A minibinder for a polymer-forming cytoskeletal protein from Turicibacter

How does a small protein hold on to a surface that is greasy in one place and polar in the next? That is the problem posed by our target, a polymer-forming cytoskeletal protein from Turicibacter. Part of the site is helical and rich in methionine and leucine. The rest is strands and loops, offering serines, glycines, a tryptophan and several charged side chains. A binder has to cover the nonpolar surface while finding partners for any polar groups it takes out of water.

Here is the target sequence: MDHKKQNLNISSKLHLVGGDYKKVHISGSGTFSGDLNCDTFQTSGKANLEGNLLTNQFYSSGKVLSTGALSCQEEIKVSGKACFEKSVTAKEIIVSGILESFEQISGEKVKVSGCVRAKSMKADEVFISGSMNVQELLQAQELTVSGWLNVSGGIEVEQIKVAGHVSCEGLLSGESVRLEAMSGSTFKEIGATEVEIMRSSMESGMTQMVGSLLNTLMGGLSPLKKVSGELIEADTITVEYAKISKISGHDIIIGPNCVIDEIEYSGSLSIDESSVVHHQVMV

And here is our starting binder, three helices in 63 residues: EPLTKYSEEIIENLVWALGNSMQFGAFDIDKADEEYIEDLAEEFGVTADEFRRVAYAVKKALQ

Co-folded model of the target and the binder:
């Protein structure tokens, strides 16, 4: 690397032209015009970036507002607030604060205990215990949601496990899809090999807590809601406490308290006596 | 005072996210500074006072 690169420490309010630095540390307020390249970017204060940021490590407990992209070779940690008008990329992304991109957030491993908003998301592993909102497509190998996930476009995964809540307005596509029953999760269509909508003994305590608090906070009867959707197509399907317009598959188990308008099956079908199925046909 | 001016979805999102984050120690309402709480409240679409109220209700429920 360039041996002329120096550390930059900002403890006051400065306006700088970007450039090449070793370590940038902001405890005051920094405004950078143009692209910024450094080995480490760290702020506990405020940074306004009027260009792209290229770095190896990005740590923010303060506020970062950027009109550009963040290209990080290794790790992003955000415990404050960071907003980038363009893409955000790193191998590992850990968000306990707020991270937003108006374009794609991509990486290998993404962990969100705070809030993330993105136009699209692509990663190998995504773990959400806080809240995530994706406007278009979320793609992952593994997606685990114990908090809240909202996707307006679609979800493409190998595996998704939801102990909390997911809302997907487009296609949820995967190999294995598992949703928590009575989580109020919603979908338009699920296409998978294996689909389970079931109650988890380990997660039922959180679901009951959410229901109880909603009743208290909303001043009344805000009961937990069944999972609902328009269509499930999969090889094996097991559901309970769900309201679904159509289910199509090979081996289908309809557990308790479901309302299904139409079932199309090619192997086996089992329906719990408490559930309502309006029409079924073997194909 | 009920939070009836909000959709149930907004409050449910907040309760799920806070419940999980606080249960695993990733968020502590007593250690969060005012500006951070204001930023989080904005992301959830509530006021800082409402955010605190829900956070303390969740904390009490997790005891």
């Amino acid at each position: 690397m360039d041996h002329k690169k120096q550390n930059l420490n900002i403890s006051s309010k400065l306006h700088l032209v970007g450039g090449d630095y070793k370590k940038v540390h902001i405890s005051g307020s920094g405004t950078f015009s143009g692209d910024l390249n450094c080995d480490t970017f760290q702020t506990s204060g405020k940074a306004n970036l009027e260009g792209n940021l290229l770095t190896n490590q990005f740590y923010s407990s303060g506020k970062v507002l950027s009109t550009g992209a963040l290209s990080c070779q290794e790790e992003i940690k955000v415990s404050g607030k960071a907003c980038f008008e363009k893409s955000v990329t790193a191998k590992e992304i850990i968000v306990s604060g707020i991270l937003e991109s108006f374009e794609q957030i991509s990486g290998e491993k993404v962990k969100v205990s705070g809030c993330v908003r993105a136009k699209s998301m692509k990663a190998d592993e995504v773990f959400i215990s806080g809240s995530m909102n994706v406007q278009e497509l979320l793609q992952a190998q593994e997606l685990t949601v114990s908090g809240w996930l909202n996707v307006s476009g679609g979800i493409e995964v190998e595996q998704i496990k939801v102990a909390g809540h997911v809302s997907c307005e487009g296609l949820l596509s995967g190999e294995s899809v598992r949703l928590e029953a009575m989580s109020g999760s919603t979908f338009k269509e699920i296409g998978a090999t294996e689909v389970e909508i079931m109650r988890s003994s380990m997660e039922s305590g959180m679901t009951q807590m959410v229901g109880s608090l909603l009743n208290t906070l909303m001043g009344g009867l805000s009961p937990l809601k069944k999972v609902s959707g328009e269509l499930i197509e999969a090889d094996t399907i097991t559901v309970e406490y769900a309201k679904i317009s159509k289910i199509s598959g090979h081996d289908i188990i309809i557990g308790p308290n479901c309302v299904i308008d139409e079932i199309e099956y090619s192997g086996s079908l089992s329906i719990d006596e408490s559930s309502v199925v309006h029409h079924q046909v073997m194909v | 005072e009920p939070l009836t001016k909000y959709s149930e979805e907004i409050i449910e999102n907040l309760v799920w996210a806070l419940g999980n984050s606080m249960q695993f120690g990733a968020f502590d309402i007593d250690k969060a500074d005012e500006e951070y709480i204001e930023d989080l409240a904005e992301e959830f679409g509530v006021t800082a006072d409402e955010f605190r109220r829900v956070a303390y209700a969740v904390k009490k429920a997790l005891q």

Every structure and binding outcome here is a computer prediction, with no measurement behind it.

At the start, the binder's first helix runs from the target's nonpolar helical patch, past target W148, to the serine and glycine loops. The second helix faces target K63, I98 and R117, and the third helps cover the helical patch. We compare each mutant with the parent sequence, meaning the best design up to that point, and substitutions always refer to the binder.

After N13F+N20L+F44E, the binder is predicted to bind far more loosely, so the parent sequence stays. In the parent, binder N13 and N20 hydrogen bond to target S131 and S146 respectively, and binder F44 rests against target C115 and S131. The mutant cannot be placed reliably on the target. Losing both amides and putting a charge where a ring was packed could each be costly, but we cannot separate them.

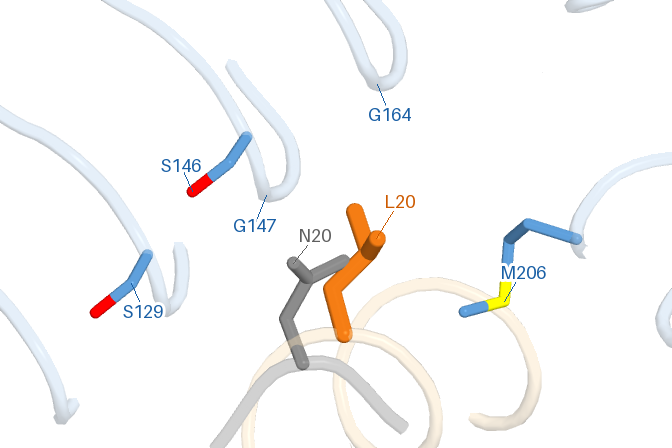
N20L near target S129, S146 and M206, with the old side chain in gray, the new one in orange and target residues in blue. Only one of the repeated predictions is pictured each time, with dashes for its possible hydrogen bonds; some don't hold up in repeat predictions, and the text doesn't count them.

E9D is predicted to make the binder hold the target about as well as before, and it is not kept. The shorter acid still touches target W148 and adds a salt bridge to target K225. Elsewhere, binder Y36 reaches target G80, while binder N20 loses a hydrogen bond and its packing with target S146. The gains and losses may simply cancel.

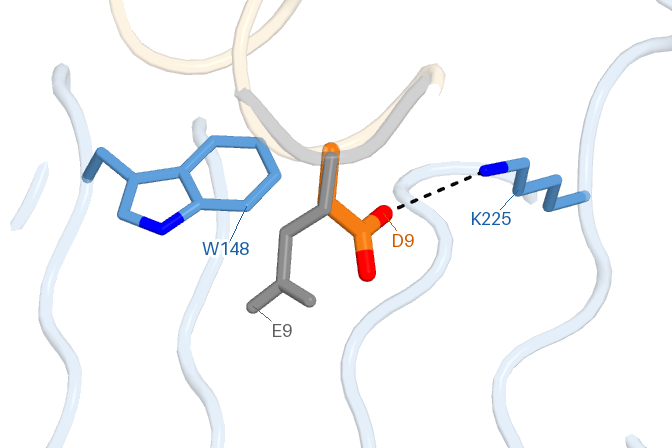
E9D beside target W148 and K225.

For the P2Q+N13V+W16Y mutant, the modelled interface binds worse, and the parent sequence stands. Binder P2 normally lies against target G219, and binder W16 spreads across target W148, G164, M206, T207 and V210. We have no dependable pose for the mutant. Valine cannot make the hydrogen bond that binder N13 offers target S131, though the other substitutions may matter as much.

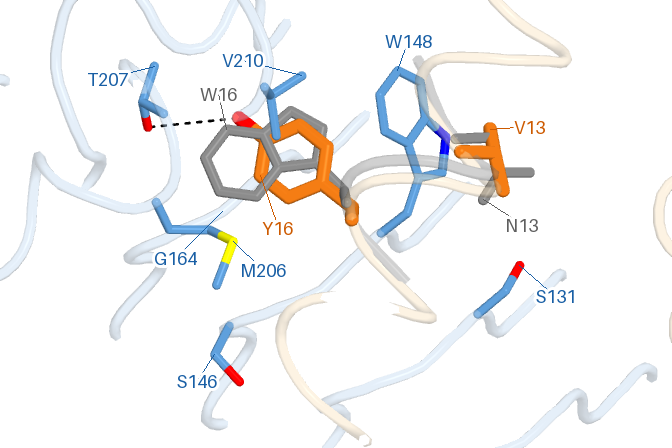
W16Y and N13V among target S131, W148, M206 and V210.

After N20H, the binder is expected to bind much as before, so asparagine stays. Histidine preserves the hydrogen bond to the backbone of target S146. It gives up the bond to that serine's side chain, but makes one to target E203 and touches target M206. This position seems able to accept another polar side chain.

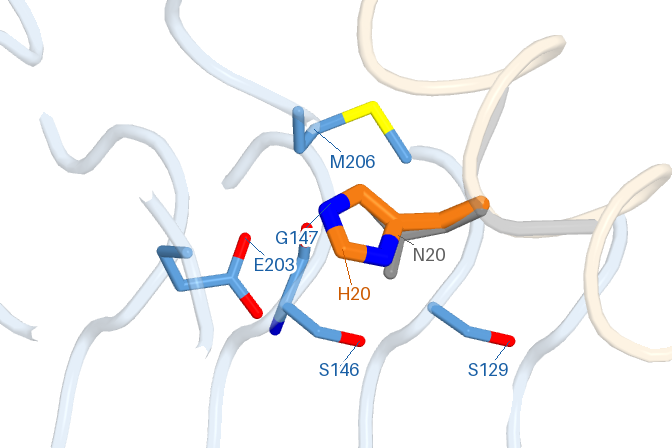
N20H with target S129, S146, E203 and M206.

E12V+D39Q+E43D is expected to weaken binding, and it is set aside. Look at what these acids do in the parent sequence. Binder E12 lies along target W148 and L214, while binder D39 and E43 form salt bridges with target K63 and R117 respectively. Removing two charges and shortening the third side chain plausibly spoils that fit, although the mutant's position is too uncertain to tell.

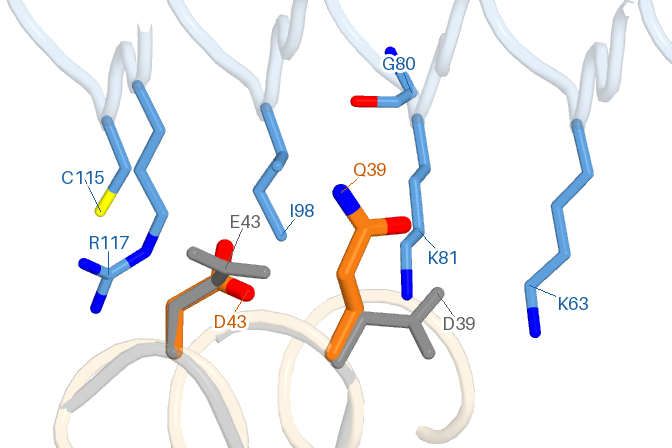
E43D and D39Q, with the mutant laid onto the parent's pose, near target K63, K81, I98 and R117.

For the V15L mutant, the interface is predicted to bind far better, and this becomes the parent sequence. Valine, on the first helix, touches target V210 and L213. Leucine keeps both and extends to target L214 and L217. Binder W16 also picks up target G147, H165 and S183, while binder D39 leaves target K81. Because this is a lone substitution, we can credit it. The likely reason is that leucine fills the nonpolar patch more completely, perhaps helped by its greater preference for a helix.

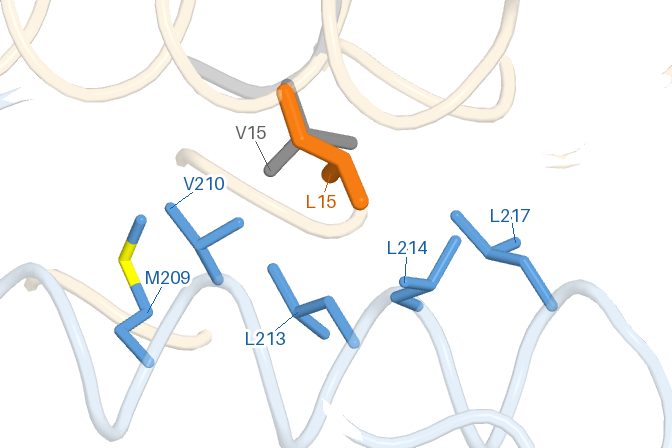
V15L against target V210, L213, L214 and L217.

After E9D on this new parent sequence, the binder is predicted to bind more loosely, and glutamate stays. Aspartate still touches target W148, but this time gains no salt bridge. Binder N20 and S21 lose hydrogen bonds to target S146 and S113 respectively, and binder W16 loses target S183. So a substitution that was neutral earlier carries a cost here, possibly because nothing offsets the losses along the helix.

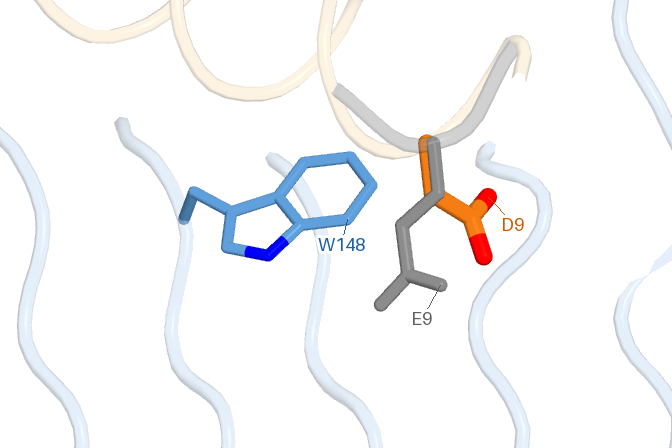
E9D next to target W148.

S7L makes the computed binding far worse, and it is dropped. Serine, in the loop before the first helix, only grazes target M218, whereas leucine settles against it. You might expect that to help, and the contacts do not explain why it hurts. One possibility is that serine helps start the helix, as it often does in such positions.

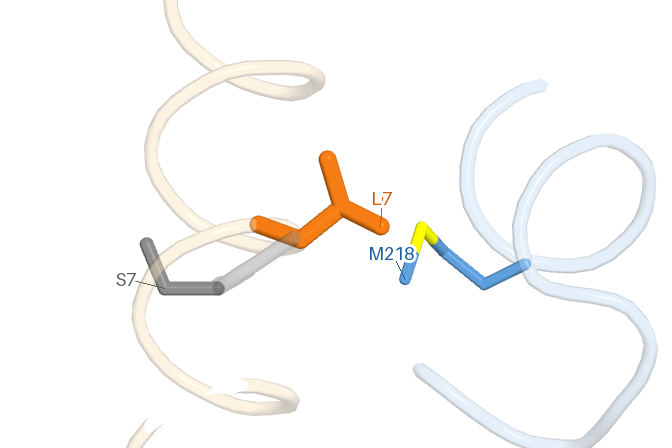
S7L next to target M218.

For the L3I+L40P+E42R mutant, the predicted interface binds far worse, leaving the parent sequence unchanged. In the parent, binder L3 both touches target L217 and shares a backbone hydrogen bond with it. Binder L40 covers target I98, and binder E42 scarcely reaches target K81. No trustworthy pose emerges for the mutant. Proline within the second helix is a natural suspect, since it interrupts helical hydrogen bonding, but arginine near a lysine or altered branching at position 3 could contribute.

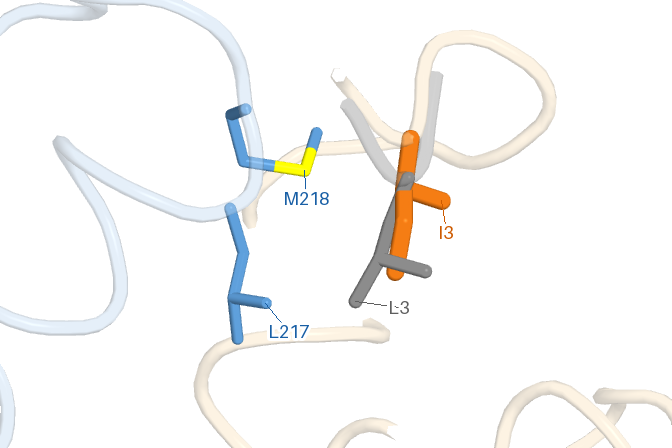
L3I beside target L217 and M218.

After A17T, the binder is expected to bind about as before, and the mutant is not carried forward. Threonine keeps alanine's contact with target G130 and adds target S131. Binder E8 gains target L214, binder E12 pairs with target K225, and binder N20 bonds to the backbone of target S146. Against that, binder W16 loses target G147, H165 and S183, which may even things out.

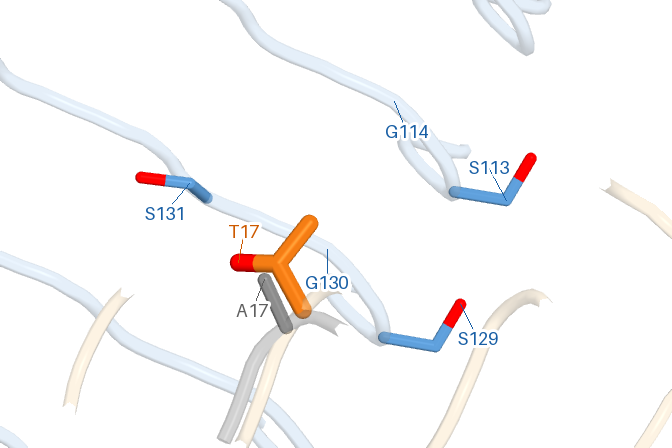
A17T among target S113, G114, G130 and S131.

A17T+F24E+Y36L is predicted to make the binder hold the target better, and all three enter the parent sequence. Binder F24 had no consistent partner, whereas glutamate hydrogen bonds to target S129. At binder position 36, leucine trades tyrosine's contacts with target S96 and G97 for one with target G80. Binder T17 sits on target G130, and binder D39 regains target K81. Since A17T alone changed little, the gain probably involves one or both of the other substitutions, but neither is tested alone.

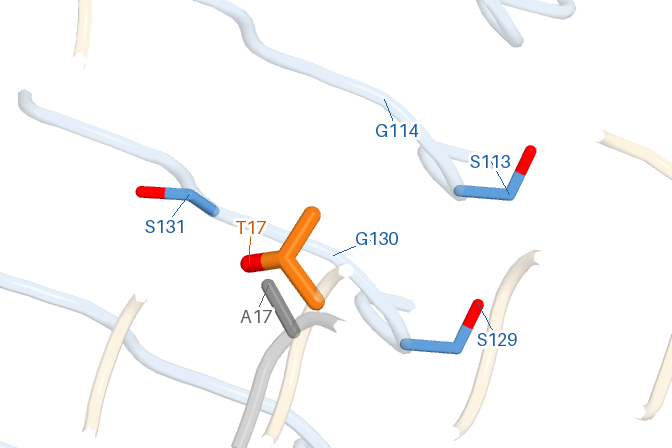
A17T with target S129, G130 and S131.

For the E9D+W16L+D33S mutant, the modelled interface binds better, giving us a new parent sequence. Binder W16 was touching target S146, W148, G164, M206, T207 and V210, while leucine touches just G147 and V210. Binder D9 keeps the contact with target W148 and the salt bridge to target K225 that glutamate has in this background. Position 33 has no lasting contact before or after, and binder T4 now meets target M218. The contacts do not readily explain the gain, but they do show that this design can manage without the large ring.

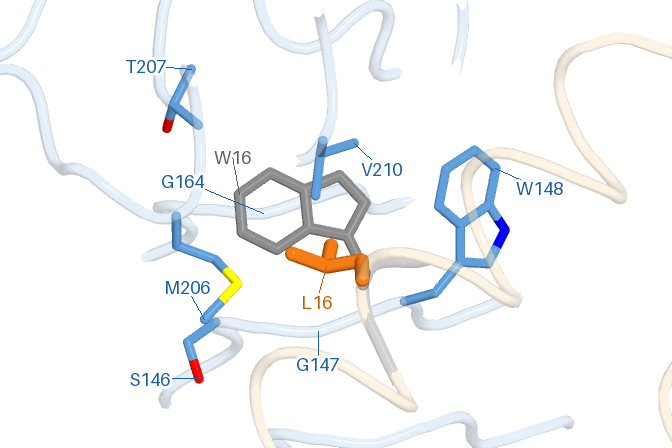
W16L among target G147, W148, M206 and V210.

After A26L+E43Q+A57S, the binder is predicted to bind much as it did, so we keep the parent sequence. Binder L26 makes fuller contact with target S113 than alanine did, and binder S57 only brushes target L213 and L217. Binder Q43 replaces the salt bridge to target R117 with a hydrogen bond, and it removes a negative charge from beside target E100. Lost attraction and relieved repulsion may roughly balance. Binder V58 also slips off target M209.

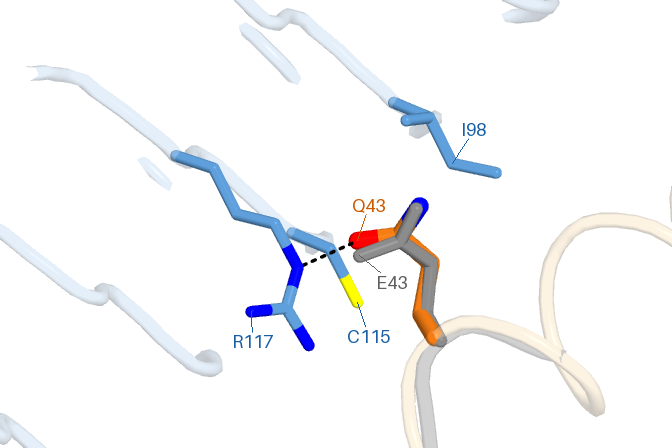
E43Q with target I98, C115 and R117.

D9E is expected to make no real difference to binding, and aspartate stays. Glutamate still touches target W148, though the salt bridge to target K225 disappears. That bridge therefore seems dispensable here, and the earlier gain from E9D+W16L+D33S probably owes more to W16L, D33S or both.

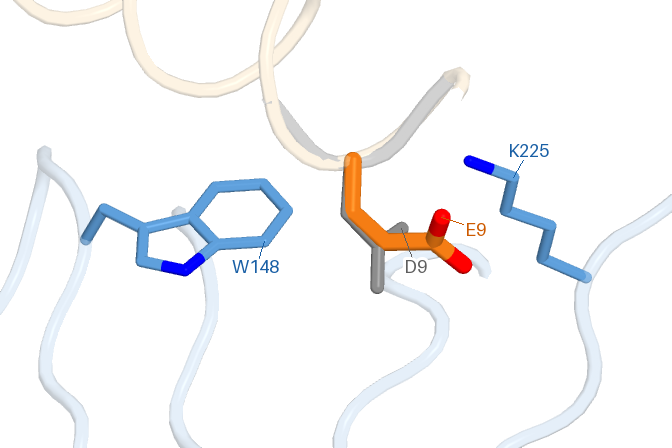
D9E beside target W148 and K225.

The best design in the series thus carries E9D+V15L+W16L+A17T+F24E+D33S+Y36L. Its interface is modelled with confidence, and it is predicted to bind far better than the start.

Here is its sequence: EPLTKYSEDIIENLLLTLGNSMQEGAFDIDKASEELIEDLAEEFGVTADEFRRVAYAVKKALQ

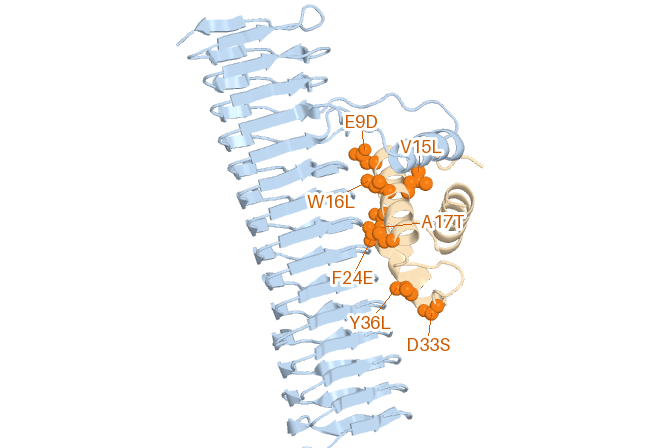
The whole final complex, with the target in pale blue, the binder in pale orange and the side chains that differ from the start as orange spheres.

So what does this target want from a binder? The predictions favor, most clearly, nonpolar side chains that reach well across its helical patch. Leucine at binder position 15 has the strongest evidence. Binder L3, I11, V54, V58, A61 and L62 cover more of that patch, although none is tested alone. Leucine also serves at position 16, as part of a favorable combination.

Along the target's serine loops, the favored design offers hydrogen bonds from binder N13, N20 and E24. Histidine is tolerated at position 20, and either alanine or threonine at 17. Binder positions 9 and 12 lay acids against target W148 near K225, and at 9 glutamate does at least as well as aspartate in each direct comparison. On the second helix, binder E35, D39 and E43 meet the target's positive charges, while binder L36, L40 and F44 supply the packing. Glutamine at 43 is tolerated in the one combination tried.

The predictions argue against leucine in place of binder S7. More tentatively, because these changes come in groups, they argue against making N13 or N20 nonpolar, putting a charge at 44, placing proline in the second helix, or altering the acids at 12, 39 and 43 together. What they favor overall is close nonpolar packing on the target's helical patch, with polar partners kept for the loops and charges around it.